Recognition of a MerR Family Transcriptional Regulator by a Nanobody

The target, a MerR family transcriptional regulator from Desulfovibrionaceae, possibly a single domain: MTPDITSARNLPSRSKLYSRRQLLEITGVGEVRLTEILELGWIDPIMAGNDEPLFLVRDVYRIGKLQRIATDFDVCLTGASIIVDLLDRIETLEKRVEELRRLL

The starting nanobody, numbered sequentially along its chain: QVQLQESGGGLVQAGGSLRLSCAASGRISDSYSLGWFRQAPGKEREFVAAILILFNAANYADSVKGRFTISRDNAKNTVYLQMNSLKPEDTAVYYCAAEDYNADEYDAQYWGQGTQVTVSS

The predicted pose of the binder on its target:
């Protein structure tokens, strides 16, 4: 077996990377708000060789959900980030329970 | 777990059109992105188009913007890629892809087997 076959599960990186511009267009987040979100340390973008941030689809989704929660519930960004993480964890656990039930 | 099956590939003359289909089985929630990548011989796989379900937003590579349209049929759990004004440069194996951003692992990615698209000049 070659290293290329087993690194990253023998699948090349398959996610589209989103530029700053694409992220703003998709999520509707403003540039100032994106800066505030990144300063939280909650998103860890991939830094290109020219110091330009690139985002995974996961980052795009989490930023979009944060913006909706912060706006809809008028909560601070830190609070919204906790809510997003908890909601995502609940969904993950529900998927695991369903998978385990299928094995019984 | 999601399984993906592509169809609709084939040979077409430049300027022509094809419609690719991807039938998804398994649970597809709002946490998924569904889309298409392609790989030409001797080249790395490249992004073509995706729908980010939560946002109901389509996104395209610059090379196909304006010519390709991605769409989704929720009732059939199927995603489509309408490819118009095809060029020889669009010749590639097209892969349907699903990504669950809310997977326990960094990224849970699912891939179809691929369908060949060949555009003759």
């Amino acid at each position: 077996m070659t290293p290329d076959i087993t690194s990253a599960r023998n699948l090349p990186s398959r996610s589209k990377l989103y530029s700053r511009r694409q992220l703003l267009e998709i999520t509707g987040v403003g540039e100032v708000r994106l800066t505030e979100i990144l300063e939280l340390g909650w998103i860890d973008p991939i830094m290109a060789g020219n110091d330009e941030p690139l985002f995974l689809v996961r980052d795009v989704y989490r930023i979009g959900k944060l913006q909706r929660i912060a706006t809809d519930f008028d909560v601070c960004l830190t609070g919204a980030s906790i809510i997003v993480d908890l909601l995502d964890r609940i969904e993950t656990l529900e998927k695991r329970v369903e998978e385990l039930r299928r094995l019984l | 777990q999601v399984q993906l099956q592509e169809s609709g590939g084939g040979l077409v003359q430049a300027g022509g059109s094809l419609r690719l289909s991807c039938a998804a089985s398994g649970r597809i929630s709002d946490s998924y992105s569904l889309g298409w990548f392609r790989q030409a011989p001797g080249k790395e796989r490249e992004f073509v188009a995706a729908i980010l379900i939560l946002f109901n937003a389509a996104n395209y590579a610059d090379s196909v913007k304006g010519r390709f349209t991605i769409s989704r049929d929720n009732a059939k759990n199927t995603v489509y890629l309408q490819m118009n004004s095809l060029k020889p440069e669009d010749t590639a194996v097209y892969y349907c892809a699903a990504e669950d951003y809310n997977a326990d692992e960094y990224d849970a990615q699912y891939w179809g087997q691929g369908t060949q698209v060949t555009v003759s000049s």

All structures and binding outcomes here were predictions, with no experimental measurements behind them.

The first replacement, Tyr106Trp in CDR3, yielded a binder predicted to grip the target about as firmly as the template, the best design at any given stage. Tyrosine had made no steady contact. Tryptophan lay against target Arg58, and the pose shifted, with binder Asp104 meeting target Thr92. The added contacts brought no evident advantage, and the starting design remained the template.

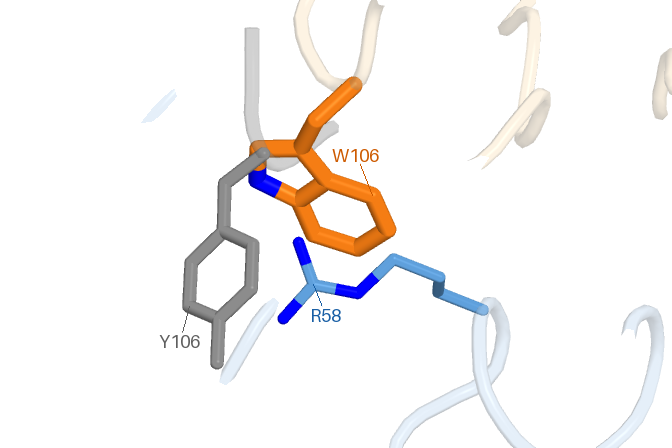
Tyr106Trp beside target Arg58, with the old side chain gray, the new one orange and the target blue. Here and below, any dashes link polar atoms that lie close in one sampled model; a bond that most other predictions lack is treated as absent in the text.

The variant combining Ser33Ala in CDR1 with Tyr101Lys in CDR3 looked like a large step backward in prediction. Ser33 had only grazed the target, whereas Tyr101 had rested on target Val57, Arg58, Tyr61 and Asp88, hydrogen-bonding to the last and to target Lys65. The variant could not be placed reliably and was discarded. Lysine may have been repelled by Arg58 and Lys65, although its effect was not isolated.

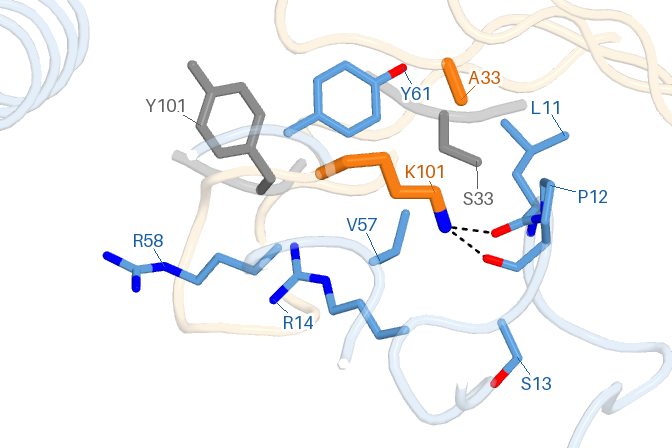
Tyr101Lys and Ser33Ala, with target residues including Val57, Arg58 and Tyr61.

Tyr106Gly rendered the nanobody a stronger predicted binder and gave a new template. Neither residue touched the target steadily, so the contacts did not explain the gain. Glycine may have let CDR3 adopt a shape less accessible with either aromatic residue.

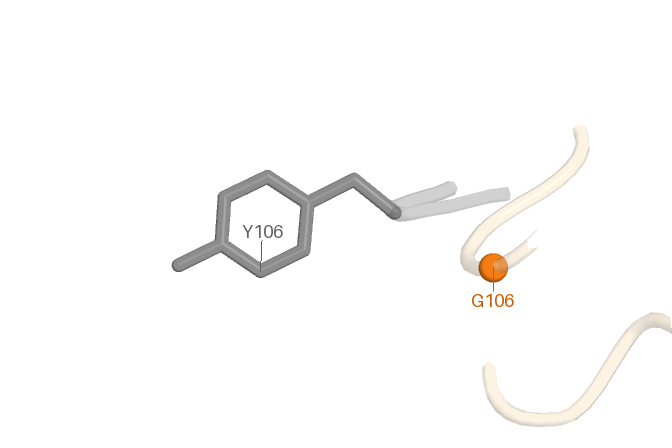
Tyr106Gly, with the old binder laid onto the new pose and no target residue near enough to draw.

With Ile53Met and Phe55Tyr in CDR2, the binder was predicted to grip less well, and the template stood. Position 53 kept its backbone hydrogen bond to target Tyr61. Phe55 had nestled among target Ile26, Thr27, Val60, Tyr61 and Gly64. Tyrosine gave up packing on Thr27 and Val60 while hydrogen-bonding to the backbone of Val60 and Tyr61. Burying a hydroxyl in this largely nonpolar site may have cost more than those bonds repaid.

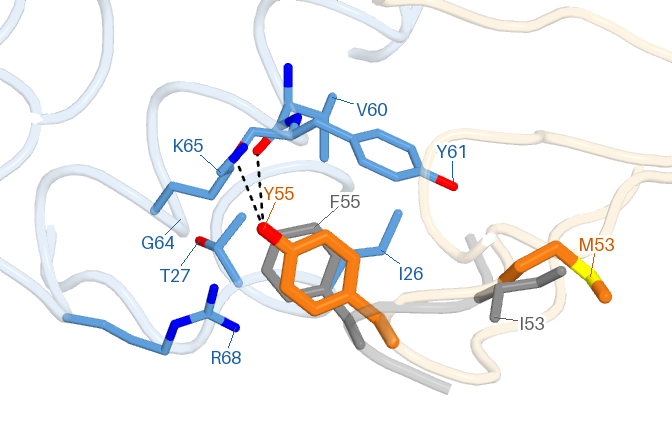
Phe55Tyr and Ile53Met, with target residues including Ile26, Val60, Tyr61 and Gly64.

Asn59Trp in CDR2 and Asp104Trp in CDR3 yielded a binder expected to hold the target less firmly, and neither was kept. Position 59 moved from target Tyr18 to target Gln22, Glu25 and Ile26. Position 104, previously in faint contact, packed on target Thr92, Leu93 and Arg96. These partly charged surfaces perhaps offered little reward for large hydrophobic rings.

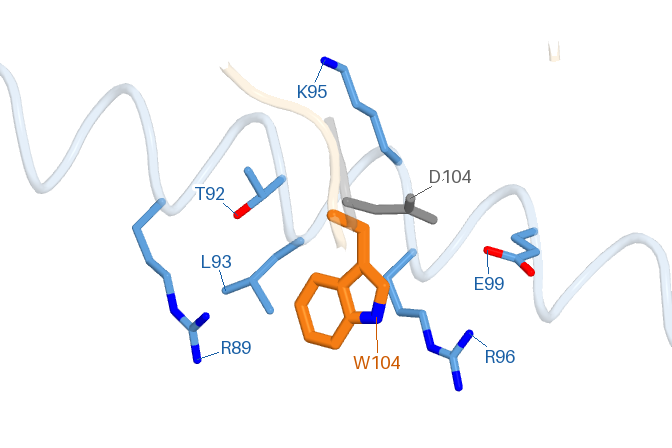
Asp104Trp, with target residues including Thr92, Leu93 and Arg96.

The pairing of Ile53Ala in CDR2 with Glu105Tyr in CDR3 looked like a major setback for predicted binding and was dropped. Ala53 retained the backbone bond to target Tyr61, but binder Leu52 lost contact with target Tyr18. Glu105 had formed a salt bridge with target Arg96, which tyrosine merely brushed. Either the lost charge pair or weaker support for CDR2 could have been responsible.

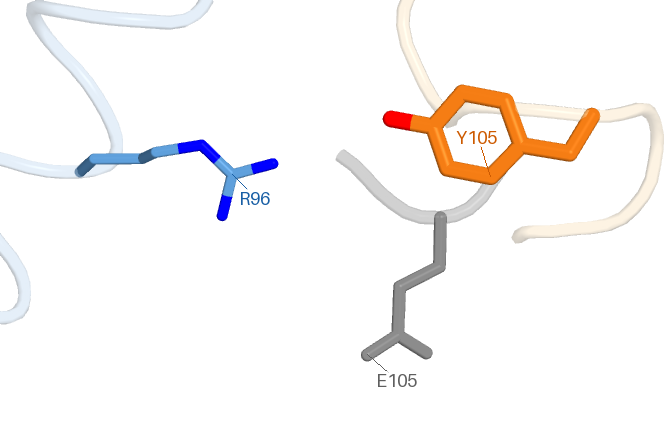
Glu105Tyr near target Arg96, with the old binder laid onto the new pose.

Tyr101Ser and Asn102Leu in CDR3 together raised the predicted affinity, and both entered the template. Serine sat against target Val57 and Tyr61, relinquishing the tyrosine's hydrogen bonds to target Lys65 and Asp88. Leucine replaced asparagine's network of hydrogen bonds with packing on target Asp88 and Glu91. Elsewhere, binder Ser29 bonded to target Lys95 and binder Glu99 to target Ser15. The pair possibly seated the loops better while burying fewer polar groups.

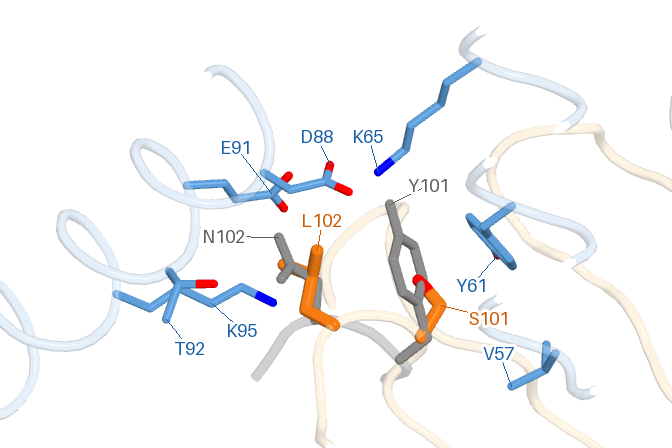
Asn102Leu and Tyr101Ser, with target residues including Val57, Tyr61, Asp88 and Glu91.

With Phe55Tyr and Leu102Gly, the modelled grip was far weaker, and the template was retained. Tyr55 again bonded to the target backbone, now including Gly64. Glycine lost the leucine's packing on target Asp88 and Glu91, and binder Ser29 no longer bonded to target Lys95. The drop exceeded that of the earlier Tyr55 variant, suggesting that the leucine mattered, though the two differed in other ways.

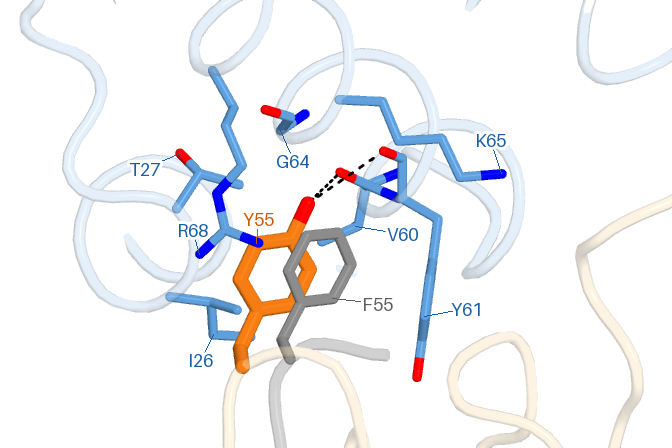
Phe55Tyr, with target residues including Ile26, Val60, Tyr61 and Gly64.

Leu54Ile in CDR2 and Ser101Thr in CDR3 yielded a binder predicted to grip far less firmly, and both were rejected. Leu54 had lain against target Tyr61 and Lys65, and Ser101 against target Val57 and Tyr61. No dependable model of the complex emerged. Both replacements added branching next to the backbone, which may have disturbed the fit around Tyr61.

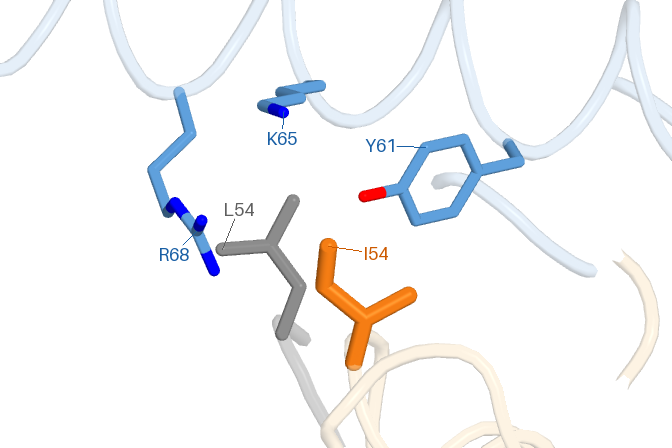
Leu54Ile, with target Tyr61, Lys65 and Arg68.

The variant carrying Glu99Asp and Ala108Leu in CDR3 looked far poorer in prediction and was set aside. Glu99 had bonded to target Ser15 and packed on target Val57; the shorter aspartate instead formed a salt bridge with target Arg14. Leucine reached target Ile5, where alanine had lacked a steady partner. The pose shifted and binder Arg27, Ser29 and Asp30 lost polar contacts, so local gains apparently came at the expense of CDR1.

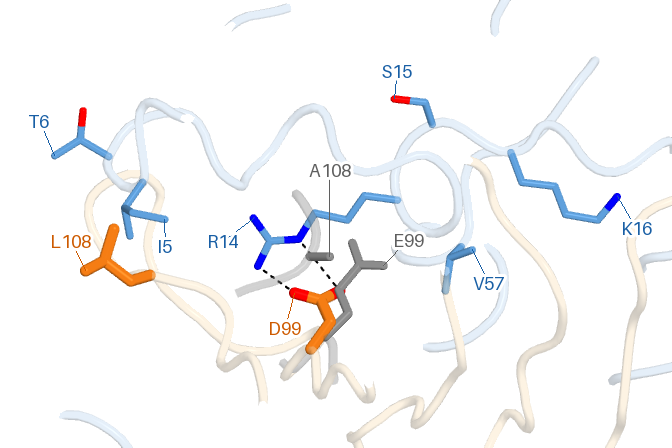
Glu99Asp and Ala108Leu, with target residues including Ile5, Arg14, Ser15 and Val57.

Ser29Tyr in CDR1 rendered the binder much weaker in predicted affinity, leaving the template unchanged. Serine had hydrogen-bonded to target Lys95, whereas the ring leaned on target Glu91 and Lys95. The pose shifted, breaking the salt bridge from binder Arg27 to target Glu98 and the backbone bond from binder Asp30 to target Tyr61. This lone replacement suggested that the site had little room for bulk.

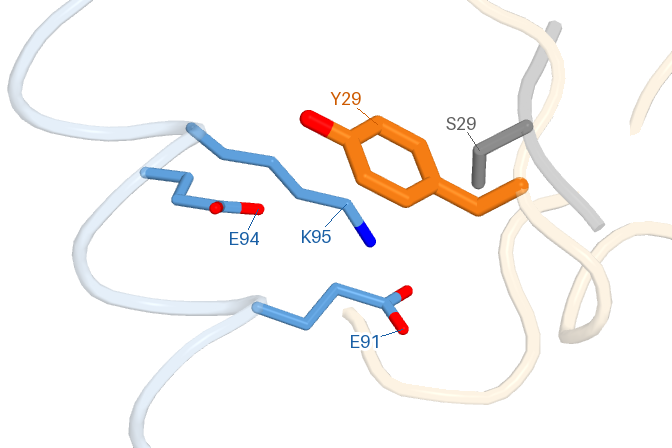
Ser29Tyr, with target Glu91, Glu94 and Lys95.

With Ser31Met in CDR1 and Phe55Tyr, the binder was expected to grip much worse, and neither was adopted. Ser31 had hydrogen-bonded to target Lys95, a role methionine suits poorly. The variant's position on the target was too uncertain to interpret. Earlier Tyr55 variants had still docked, which cast some suspicion on the methionine.

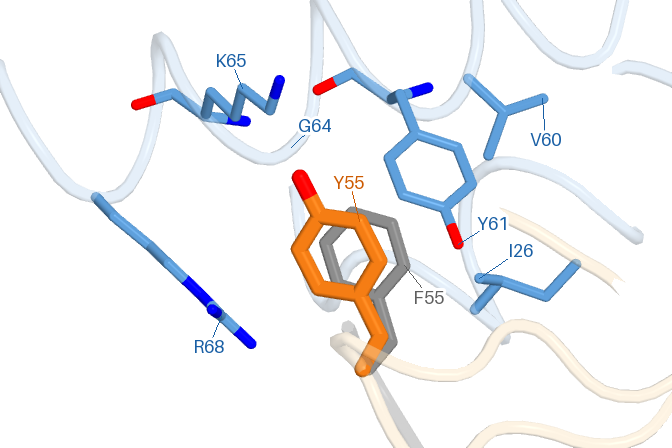
Phe55Tyr laid onto the earlier design's pose, with target residues including Ile26, Val60 and Tyr61.

Asp107Glu and Ala108Pro in CDR3 yielded a binder predicted to grip more firmly, and it became the template. Neither original residue had made steady contact. Glu107 now formed a backbone hydrogen bond with target Ser15, and Pro108 packed against the same residue, although binder Arg27 lost its salt bridge. Proline may have stiffened the loop in a useful shape, but the credit belonged to the pair.

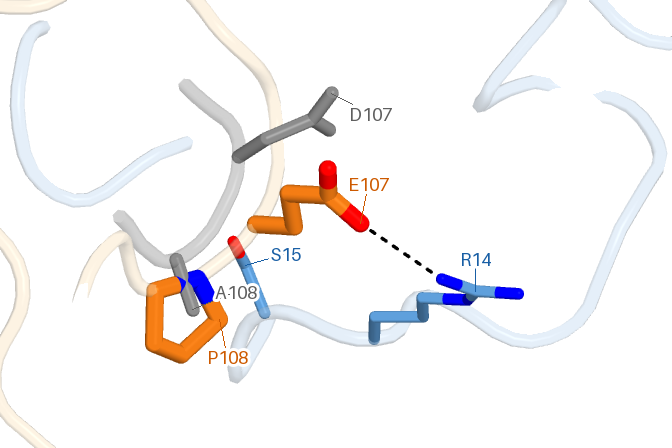
Asp107Glu and Ala108Pro, with target Arg14 and Ser15.

The combination of Phe55Val and Ser101Tyr looked like a steep decline in predicted binding and was not retained. Valine reached only target Ile26, abandoning target Val60, Tyr61 and Gly64. Tyr101 recovered its bonds to target Lys65 and Asp88, but the pose shifted and binder Leu52 lost packing. Since earlier templates had accommodated Tyr101, the underfilled site at position 55 was the likelier cause.

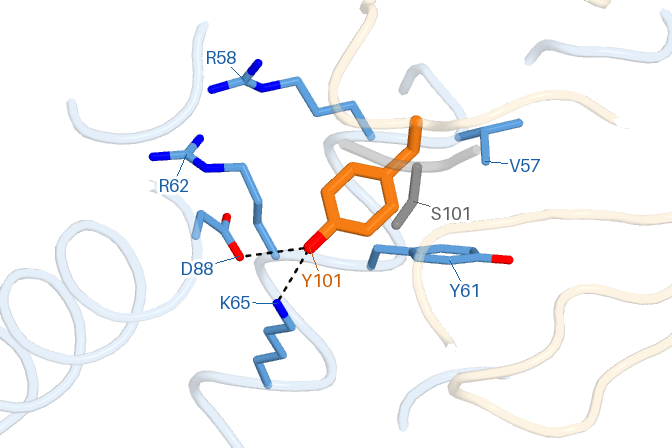
Ser101Tyr, with target residues including Arg58, Tyr61, Lys65 and Asp88.

Asp30Val and Ser31Trp in CDR1 rendered the binder far less potent in modelled binding, and the template stayed. Val30 preserved the backbone bond to target Tyr61. Trp31 traded the hydrogen bond to target Lys95 for packing on target Tyr61, Lys65 and Glu91, while binder Leu54 lost contact with that Lys65. The large ring probably intruded on an already occupied surface.

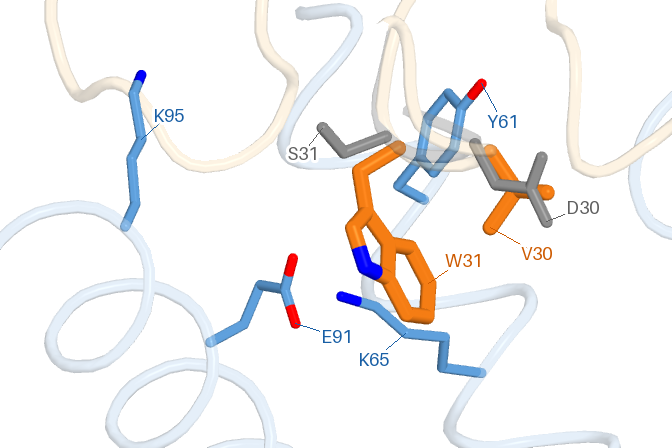
Ser31Trp and Asp30Val, with target Tyr61, Lys65, Glu91 and Lys95.

With Ser29Gly and Asn59Ser, the predicted grip was much poorer, and both were discarded. Glycine lacked the hydroxyl that had bonded to target Lys95. Position 59 left target Tyr18 for the backbone of target Arg9 and packing on target Leu11, in a different pose altogether. The original residues may have helped fix the binder's orientation.

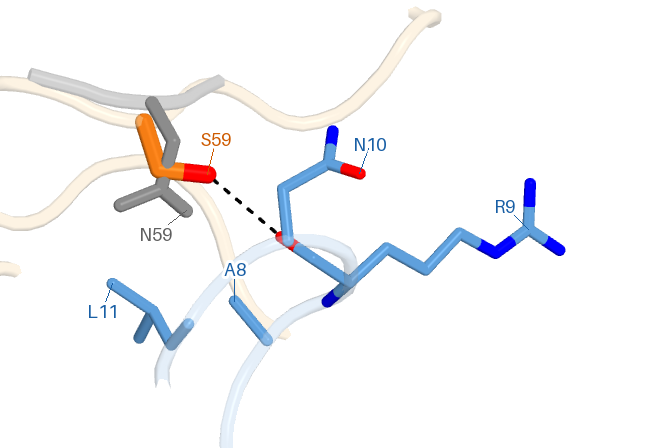
Asn59Ser near target Ala8, Arg9, Asn10 and Leu11, with the old binder laid onto the new pose.

The best design carried Tyr101Ser, Asn102Leu, Tyr106Gly, Asp107Glu and Ala108Pro, all in CDR3. It was predicted to bind far better than the starting nanobody, through a confidently modelled interface.

The final sequence: QVQLQESGGGLVQAGGSLRLSCAASGRISDSYSLGWFRQAPGKEREFVAAILILFNAANYADSVKGRFTISRDNAKNTVYLQMNSLKPEDTAVYYCAAEDSLADEGEPQYWGQGTQVTVSS

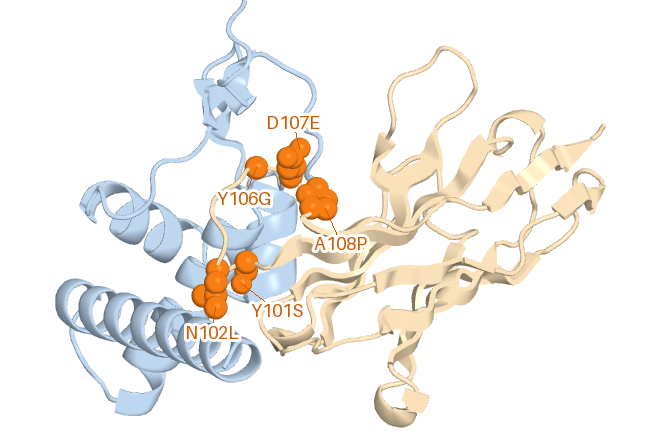
The whole final complex, with the target pale blue, the binder pale orange and the changed side chains as orange spheres.

The predictions favored an interface centered on target Tyr61, which bonded to the backbone of binder residues 30, 32, 53 and 54. Binder Leu52, Leu54 and Phe55 supplied nonpolar packing around it, with the plain phenyl ring resting among target Ile26, Val60 and Gly64. Small polar serines at binder positions 29 and 31, together with Asp100, engaged target Lys95. In CDR3, the models favored a small residue at 101 paired with leucine at 102, and glycine at 106. Binder Glu99, Glu107 and Pro108 gathered around target Ser15.

The predictions disfavored bulk at binder position 29 and, on evidence from paired replacements, bulk at 31, tyrosine or valine at 55, changes at 59, added branching at 54 and 101, lysine at 101 and a shorter acid at 99. Additional contacts were a poor guide on their own, especially when they displaced CDR1 or CDR2 from around target Tyr61.